# Minibinder design against a Vigna mungo ankyrin repeat-containing protein

The starting design is a 64-residue minibinder with two helices joined by a loop. Both lie against a largely helical, hydrophobic face of the target, an ankyrin repeat-containing protein from Vigna mungo.

Target sequence: MEQTTFVEELVHCMDKEDLENYKAEGNTAFCLAAMSGNVEIAEILFCKNPWLLWIRDQKHMLPIEIASSAGQIPMTKFLFRKISEDPHHKLSFPDIVKLFFLTINNNIYSKLMHISSFLNSNML

Starting binder: SEEEIIELLLEILDYFFERLDNSDDMTDEEKEEAEENVDPLTEIRLQLLAIREEENEEEEEEEN

Here is the predicted structure of the unmutated complex.
């Protein structure tokens, strides 16, 4: 929590290009916020540079994919809203599909397999 | 919550289909690749809706 405040102050001093460059282990500050689920920091960074939504980490994952993979549902919803509202950029179809399957947790996945099996046997 | 995840999944599927409908600036190859996912995603959407309906019934039922 205290490091969040210091990061906010440092981020405020950085320009758009500085934020786009990744640091420490090849991740931008925005990608790190996505992984940790810190929506407050993510909102501050987004307001300063909306392009950060689209900068992949060293594993080629978008911030929303990182958040979803880490189980950060509130962050994923926040980022998805910003992506949906973006007037200039859209998710590619491979990224939409990847995000979808990253967002499915084990409990939902198990239910999908179960219902699909029963539905298939009865729809013939 | 699981309900929140299901709603988010349904929103992602809506985004997929809306984007496909508004794909004027996409190549024929990109559209074809996306269309390969239409049938499986449509079926999954129906399954997600069924799960949501089942969970609503469970929440309305008393366990005791």
């Amino acid at each position: 929590m205290e490091q969040t405040t210091f990061v906010e102050e440092l981020v405020h001093c950085m320009d758009k290009e500085d934020l786009e460059n990744y640091k420490a282990e090849g991740n931008t500050a925005f990608c790190l916020a996505a992984m940790s689920g810190n929506v407050e920091i993510a909102e501050i960074l987004f307001c300063k540079n909306p392009w950060l939504l689209w900068i992949r980490d060293q594993k080629h994952m978008l911030p929303i994919e990182i958040a979803s993979s880490a189980g950060q549902i509130p962050m994923t919803k926040f980022l998805f809203r910003k992506i949906s509202e973006d007037p200039h950029h859209k998710l590619s179809f491979p990224d939409i599909v990847k995000l979808f399957f990253l967002t499915i947790n084990n409990n939902i996945y198990s239910k999908l397999m179960h219902i699909s099996s029963f539905l298939n046997s009865n729809m013939l | 919550s699981e309900e929140e995840i299901i709603e988010l999944l349904l929103e992602i599927l809506d985004y997929f289909f809306e984007r496909l409908d508004n794909s004027d600036d996409m190549t024929d190859e990109e559209k074809e690749e996306a269309e390969e996912n239409v049938d499986p995603l449509t079926e999954i959407r129906l399954q997600l809706l069924a799960i949501r309906e089942e969970e609503n019934e469970e929440e309305e039922e008393e366990e005791n």

All structures and binding effects here come from computation rather than experiment. Residues numbered up to 64 are the binder's, and higher numbers are the target's. Each step alters the template, meaning the best design up to that point.

Step 1. The substitutions are L to F at position 13, which rests against target F100, and E to F at position 54, which has no lasting target contact. Swapping them in is predicted to leave a weaker binder, so the template stays. F13 only grazes F100 and F54 engages nothing, suggesting that neither ring finds a place to fit.

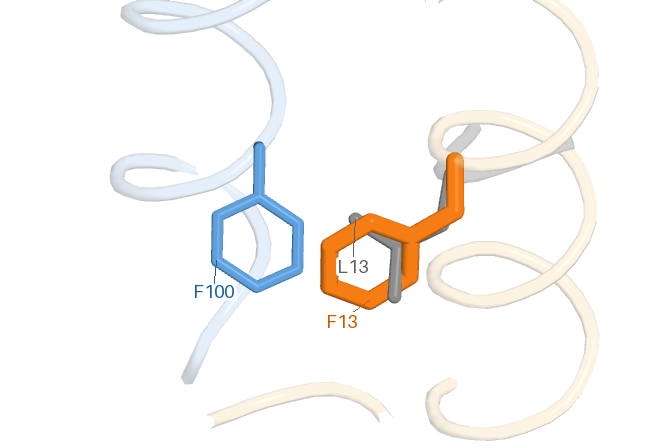
L to F at position 13 beside F100, with the old side chain gray, the new one orange and target residues blue. These views use one predicted model apiece and draw its polar contacts as dashes; some don't hold up in repeat predictions, and the text doesn't count them.

Step 2. I to G at position 12 comes with Q to W at position 47. I12 contacts target F80, L99 and F100, while Q47 meets L112. Placed in the template, the pair shifts predicted binding sharply for the worse and is dropped. W47 reaches H114 and I115, but G12 merely brushes F80 and I96, probably leaving a hydrophobic cavity. Binder E2 also loses its salt bridge to K111.

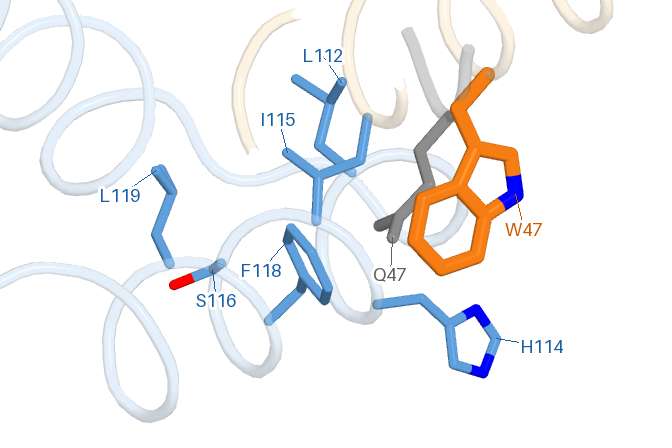
Q to W at position 47, with target L112, H114, I115 and F118.

Step 3. E to L at position 11, which skims target F80, joins I to L at position 12, against F80, L99 and F100. The computed verdict is reduced binding, and neither is kept. L11 settles onto F80 and L12 retains its partners, so local contacts offer little explanation. Farther off, binder E2 and I5 slip away from I108.

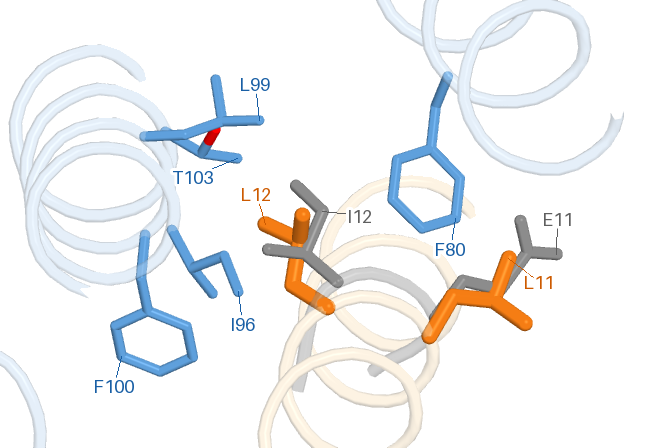
E to L at position 11 and I to L at position 12, with target F80, L99 and F100.

Step 4. The substitutions are E to W at position 2 and R to I at position 19. E2 touches target I108 and forms a salt bridge with K111; R19 lies along K90, F93 and I96 and hydrogen-bonds to the L91 backbone. The model probably has this binder holding less tightly, and the template stands. W2 and I19 keep most of those neighbours but lose both polar links, a plausible cost.

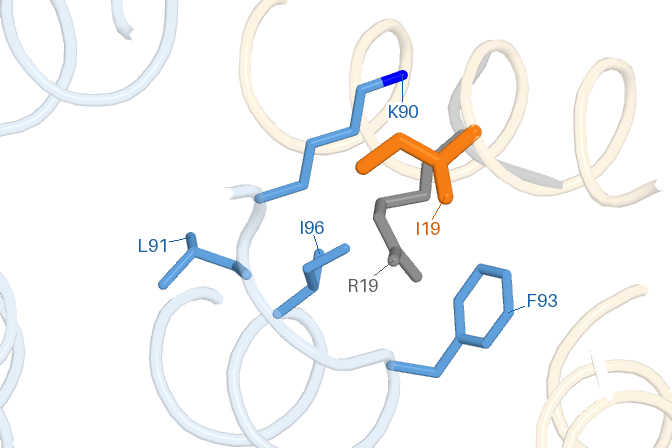
R to I at position 19, with target K90, L91, F93 and I96.

Step 5. L to I at position 9 accompanies Y to H at position 15. L9 contacts target F100, T103, I104 and I108; Y15 contacts F80, I83, L91 and I96 and hydrogen-bonds to the L91 backbone. Predicted binding moves downward, so both are discarded. I9 loses I108, and H15 keeps only F80 and I96, apparently too short to make tyrosine's bond.

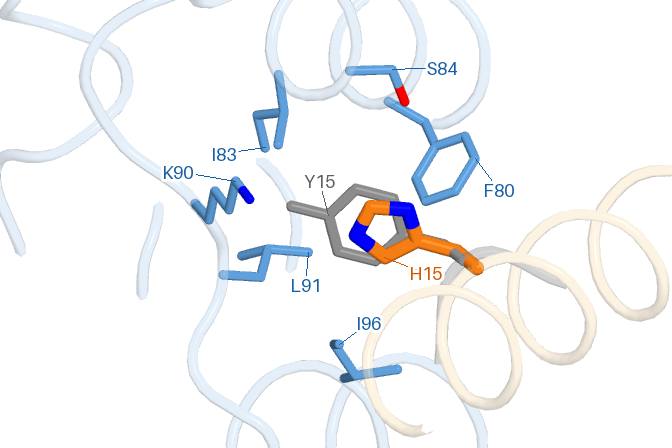
Y to H at position 15, with target F80, I83, L91 and I96.

Step 6. M to L at position 26, in the loop against target F93, comes with L to F at position 41, on helix 2 against F100. Swapping these in is predicted to give a stronger binder, which becomes the template. L26 stays on F93, while F41 spans V97, F100 and F101, and binder E33 picks up P94. The ring plausibly fills this aromatic patch better, although the pairing leaves the credit uncertain.

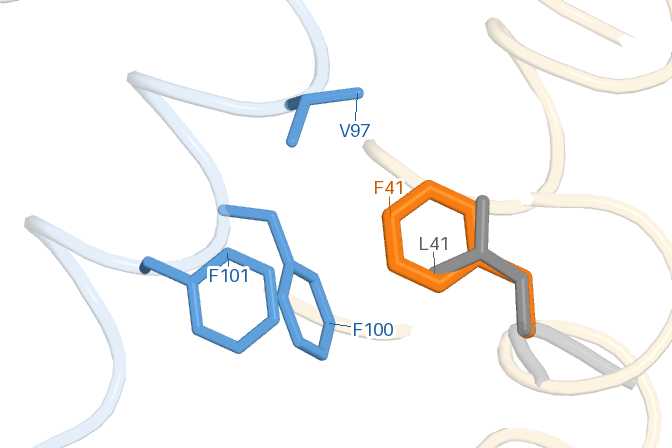
L to F at position 41, with target V97, F100 and F101.

Step 7. L to I at position 8 joins Y to K at position 15. L8 touches target T76, K77, F80 and T103, and Y15 bonds to the L91 backbone amid hydrophobic neighbours. In the template, they shift modelled binding unfavorably and are dropped. I8 retains only K77, perhaps because it branches too near the backbone. K15, like histidine, loses I83, L91 and the hydrogen bond.

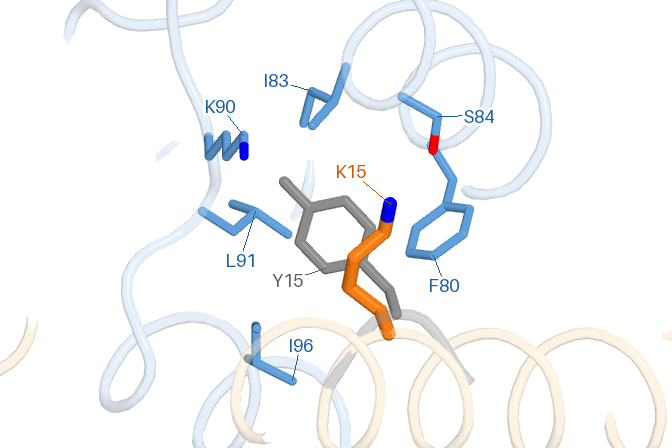
Y to K at position 15, with target F80, I83, L91 and I96.

Step 8. The substitutions are L to I at position 13, against target F100, and I to F at position 51, against K111. The predicted verdict is reduced binding, leaving the template unchanged. I13 still meets F100, and F51 adds L112. However, binder F41 loses F101, and E2 and L9 lose I108, hinting that the new shapes disturb how the helices sit.

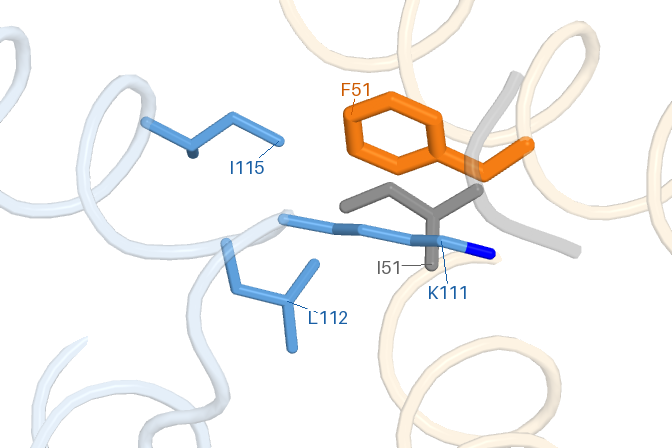
I to F at position 51, with target K111, L112 and I115.

Step 9. L to S at position 20, which grazes target F93, accompanies L to Y at position 26, which rests on it. This binder is expected to hold less tightly and is set aside. Both new residues touch F93, so the contacts do not account for the decline. More polar side chains may suit that ring's surroundings less well.

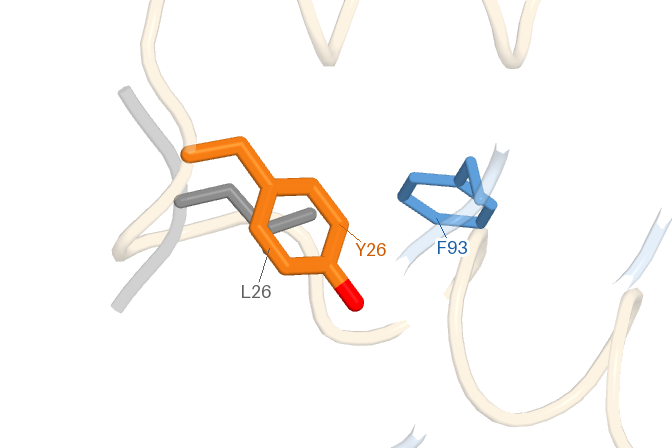
L to Y at position 26, with target F93.

Step 10. A to E at position 34, against target F93, comes with F to Y at position 41, against V97, F100 and F101. The predicted direction is steeply downward, and neither is retained. E34 scarcely reaches F93, while Y41 gives up both phenylalanines and meets V97 and M123. A charge and a hydroxyl probably fit these close hydrophobic sites poorly.

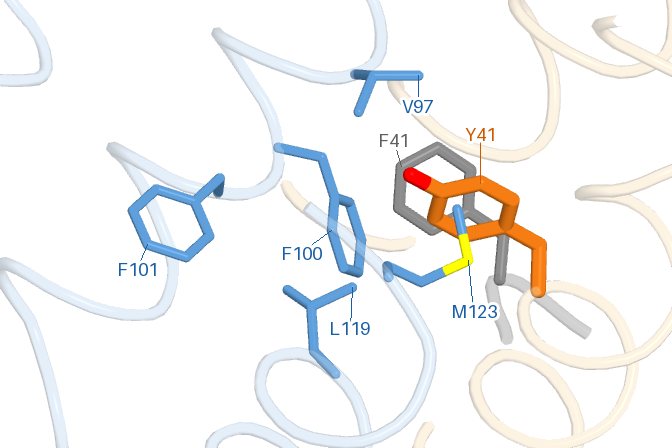
F to Y at position 41, with target V97, F100, F101 and M123.

Step 11. Y to F at position 15, whose tyrosine bonds to the target L91 backbone, joins F to W at position 41, against V97, F100 and F101. The swap is predicted to leave a much weaker binder, so the template stays. F15 keeps most of its packing but lacks the hydroxyl and the bond. W41 trades F101 for M123, suggesting it is too bulky. Either could contribute.

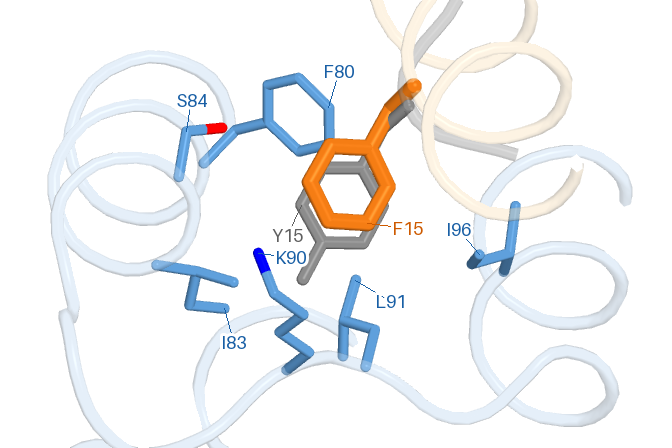
Y to F at position 15, with target F80, S84, L91 and I96.

Step 12. The substitutions are I to M at position 6, against target I108, and L to R at position 8, against T76, K77, F80 and T103. Together they shift computed binding strongly for the worse and are discarded. The binder adopts another pose, with M6 on F93 and R8 hydrogen-bonded to N122. Arginine's charge is likely unwelcome in the original site beside F80 and positive K77.

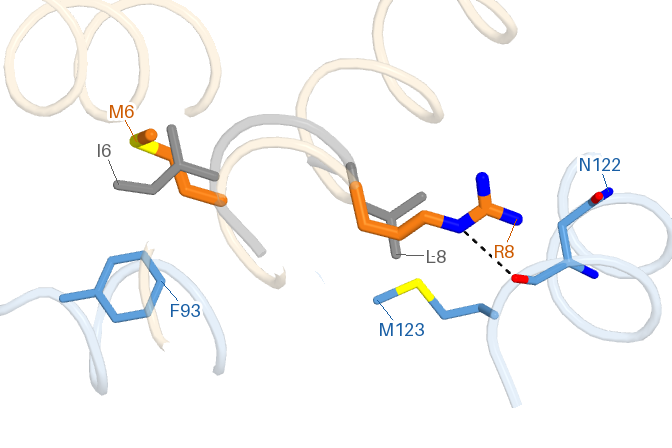
I to M at position 6 and L to R at position 8, with target F93, N122 and M123 and the old binder overlaid on the new pose.

Step 13. L to R at position 20, at the edge of target F93, accompanies A to G at position 34, against the same ring. The modelled verdict is greatly reduced binding, and the template stands. R20 touches F93, but G34 makes no lasting contact. Glycine removes the methyl group and may also loosen helix 2.

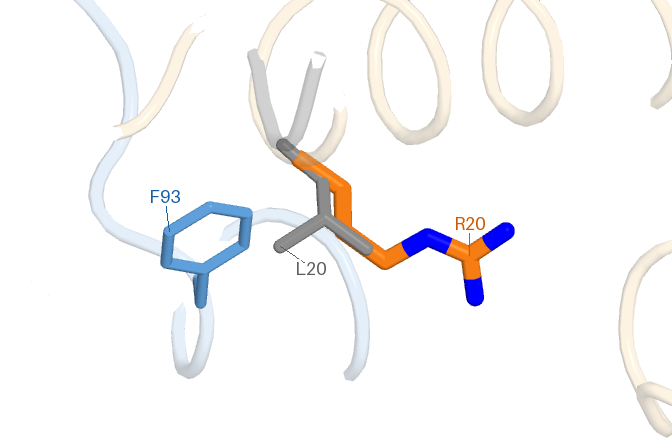
L to R at position 20, with target F93.

Step 14. R to L at position 19 comes with L to M at position 48. R19 lies along target K90 and F93 and bonds to the L91 backbone; L48 touches F100 and L112. Probably, by prediction, the pair makes the binder hold less tightly, so it is dropped. M48 loses L112, and L19, like isoleucine earlier, cannot make the hydrogen bond, which again suggests that bond matters.

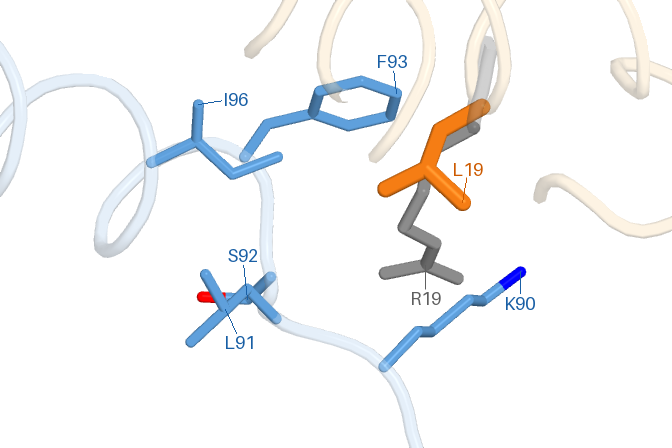
R to L at position 19, with target K90, L91 and F93.

Step 15. L to A at position 20, which skims target F93, joins E to F at position 30, which lies against it. Predicted binding heads downward, and neither is kept. A20 touches F93 and F30 spreads over S92, F93 and P94, yet binder L8 loses F80. Every replacement of L20 has accompanied a decline, so it may support the binder's own fold.

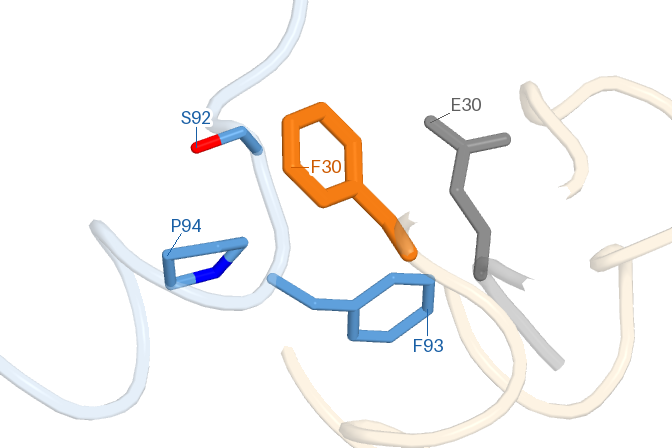
E to F at position 30, with target S92, F93 and P94.

Step 16. The substitutions are L to K at position 9, against target F100, T103, I104 and I108, and F to Y at position 16, against F93 and I96. Swapping them in is expected to weaken binding, and the template stays. Y16 keeps its partners. K9 hydrogen-bonds to the F100 and T103 backbones but loses both isoleucines, probably a poor trade given the cost of burying a charge.

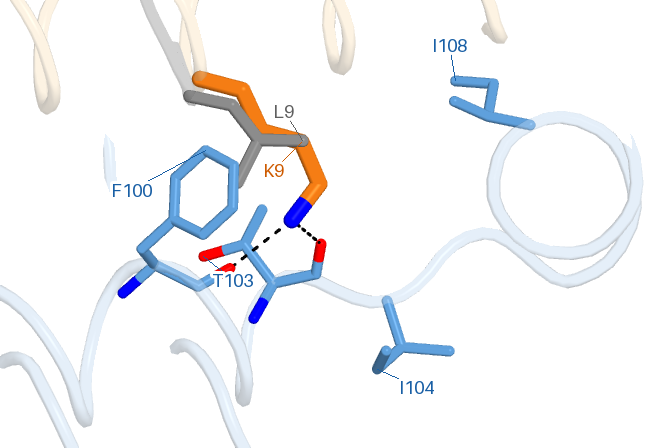
L to K at position 9, with target F100, T103, I104 and I108.

Step 17. I to T at position 5, against target I73 and I108, accompanies N to Y at position 37, which just brushes V97. Placed in the template, they shift predicted binding favorably and are carried forward. T5 keeps I108, while binder L8 takes up I73. Y37 lies against V97 and F118 and hydrogen-bonds to N122. That added reach is the likelier cause, though neither substitution is tested alone.

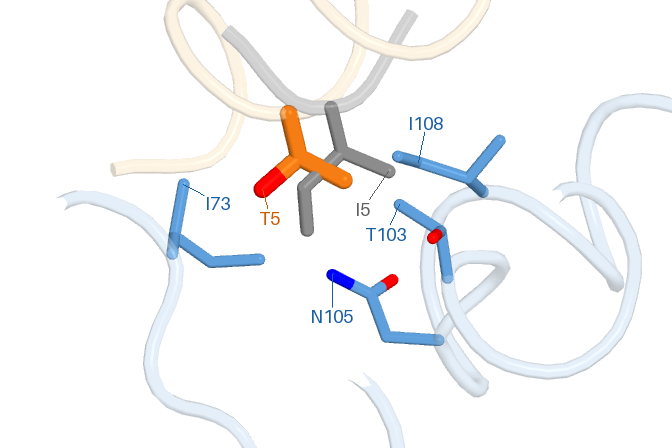
I to T at position 5, with target I73, T103, N105 and I108.

The best design overall comes from step 17. It differs from the start by T5, L26, Y37 and F41, and its predicted binding is better, with a confidently modelled interface.

Final binder: SEEETIELLLEILDYFFERLDNSDDLTDEEKEEAEEYVDPFTEIRLQLLAIREEENEEEEEEEN

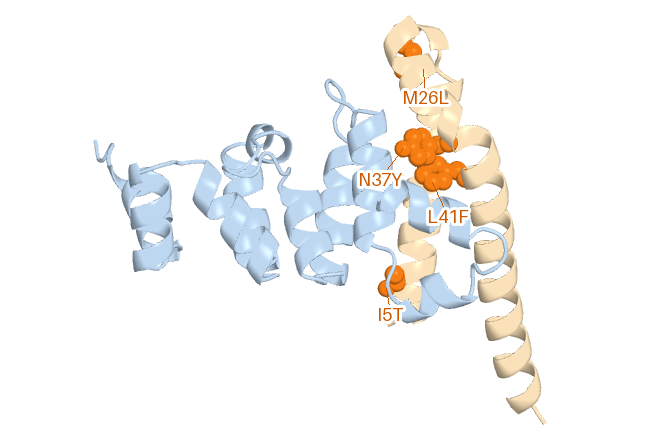
The final complex, with the target pale blue, the binder pale orange and side chains that differ from the start as orange spheres.

Because substitutions come in pairs, preferences at single positions remain inferences. The predictions favor a hydrophobic core of binder L8, L9, I12 and L13 along target F80, F100 and T103, with F41, I44 and L48 also closing around F100. Position 41 appears to suit phenylalanine better than leucine, tyrosine or tryptophan. Target F93 is best matched by nonpolar F16, L20, L26 and a small A34.

At the rim, the predictions favor side chains that combine packing with a polar link: binder Y15 and R19 to the target L91 backbone, Y37 to N122, and E2 to K111. They disfavor charges or glycine at the hydrophobic sites, loss of the L91 bonds, and swapping the helix 1 leucines for isoleucine. Extra hydrophobic contact alone does not reliably improve predicted binding.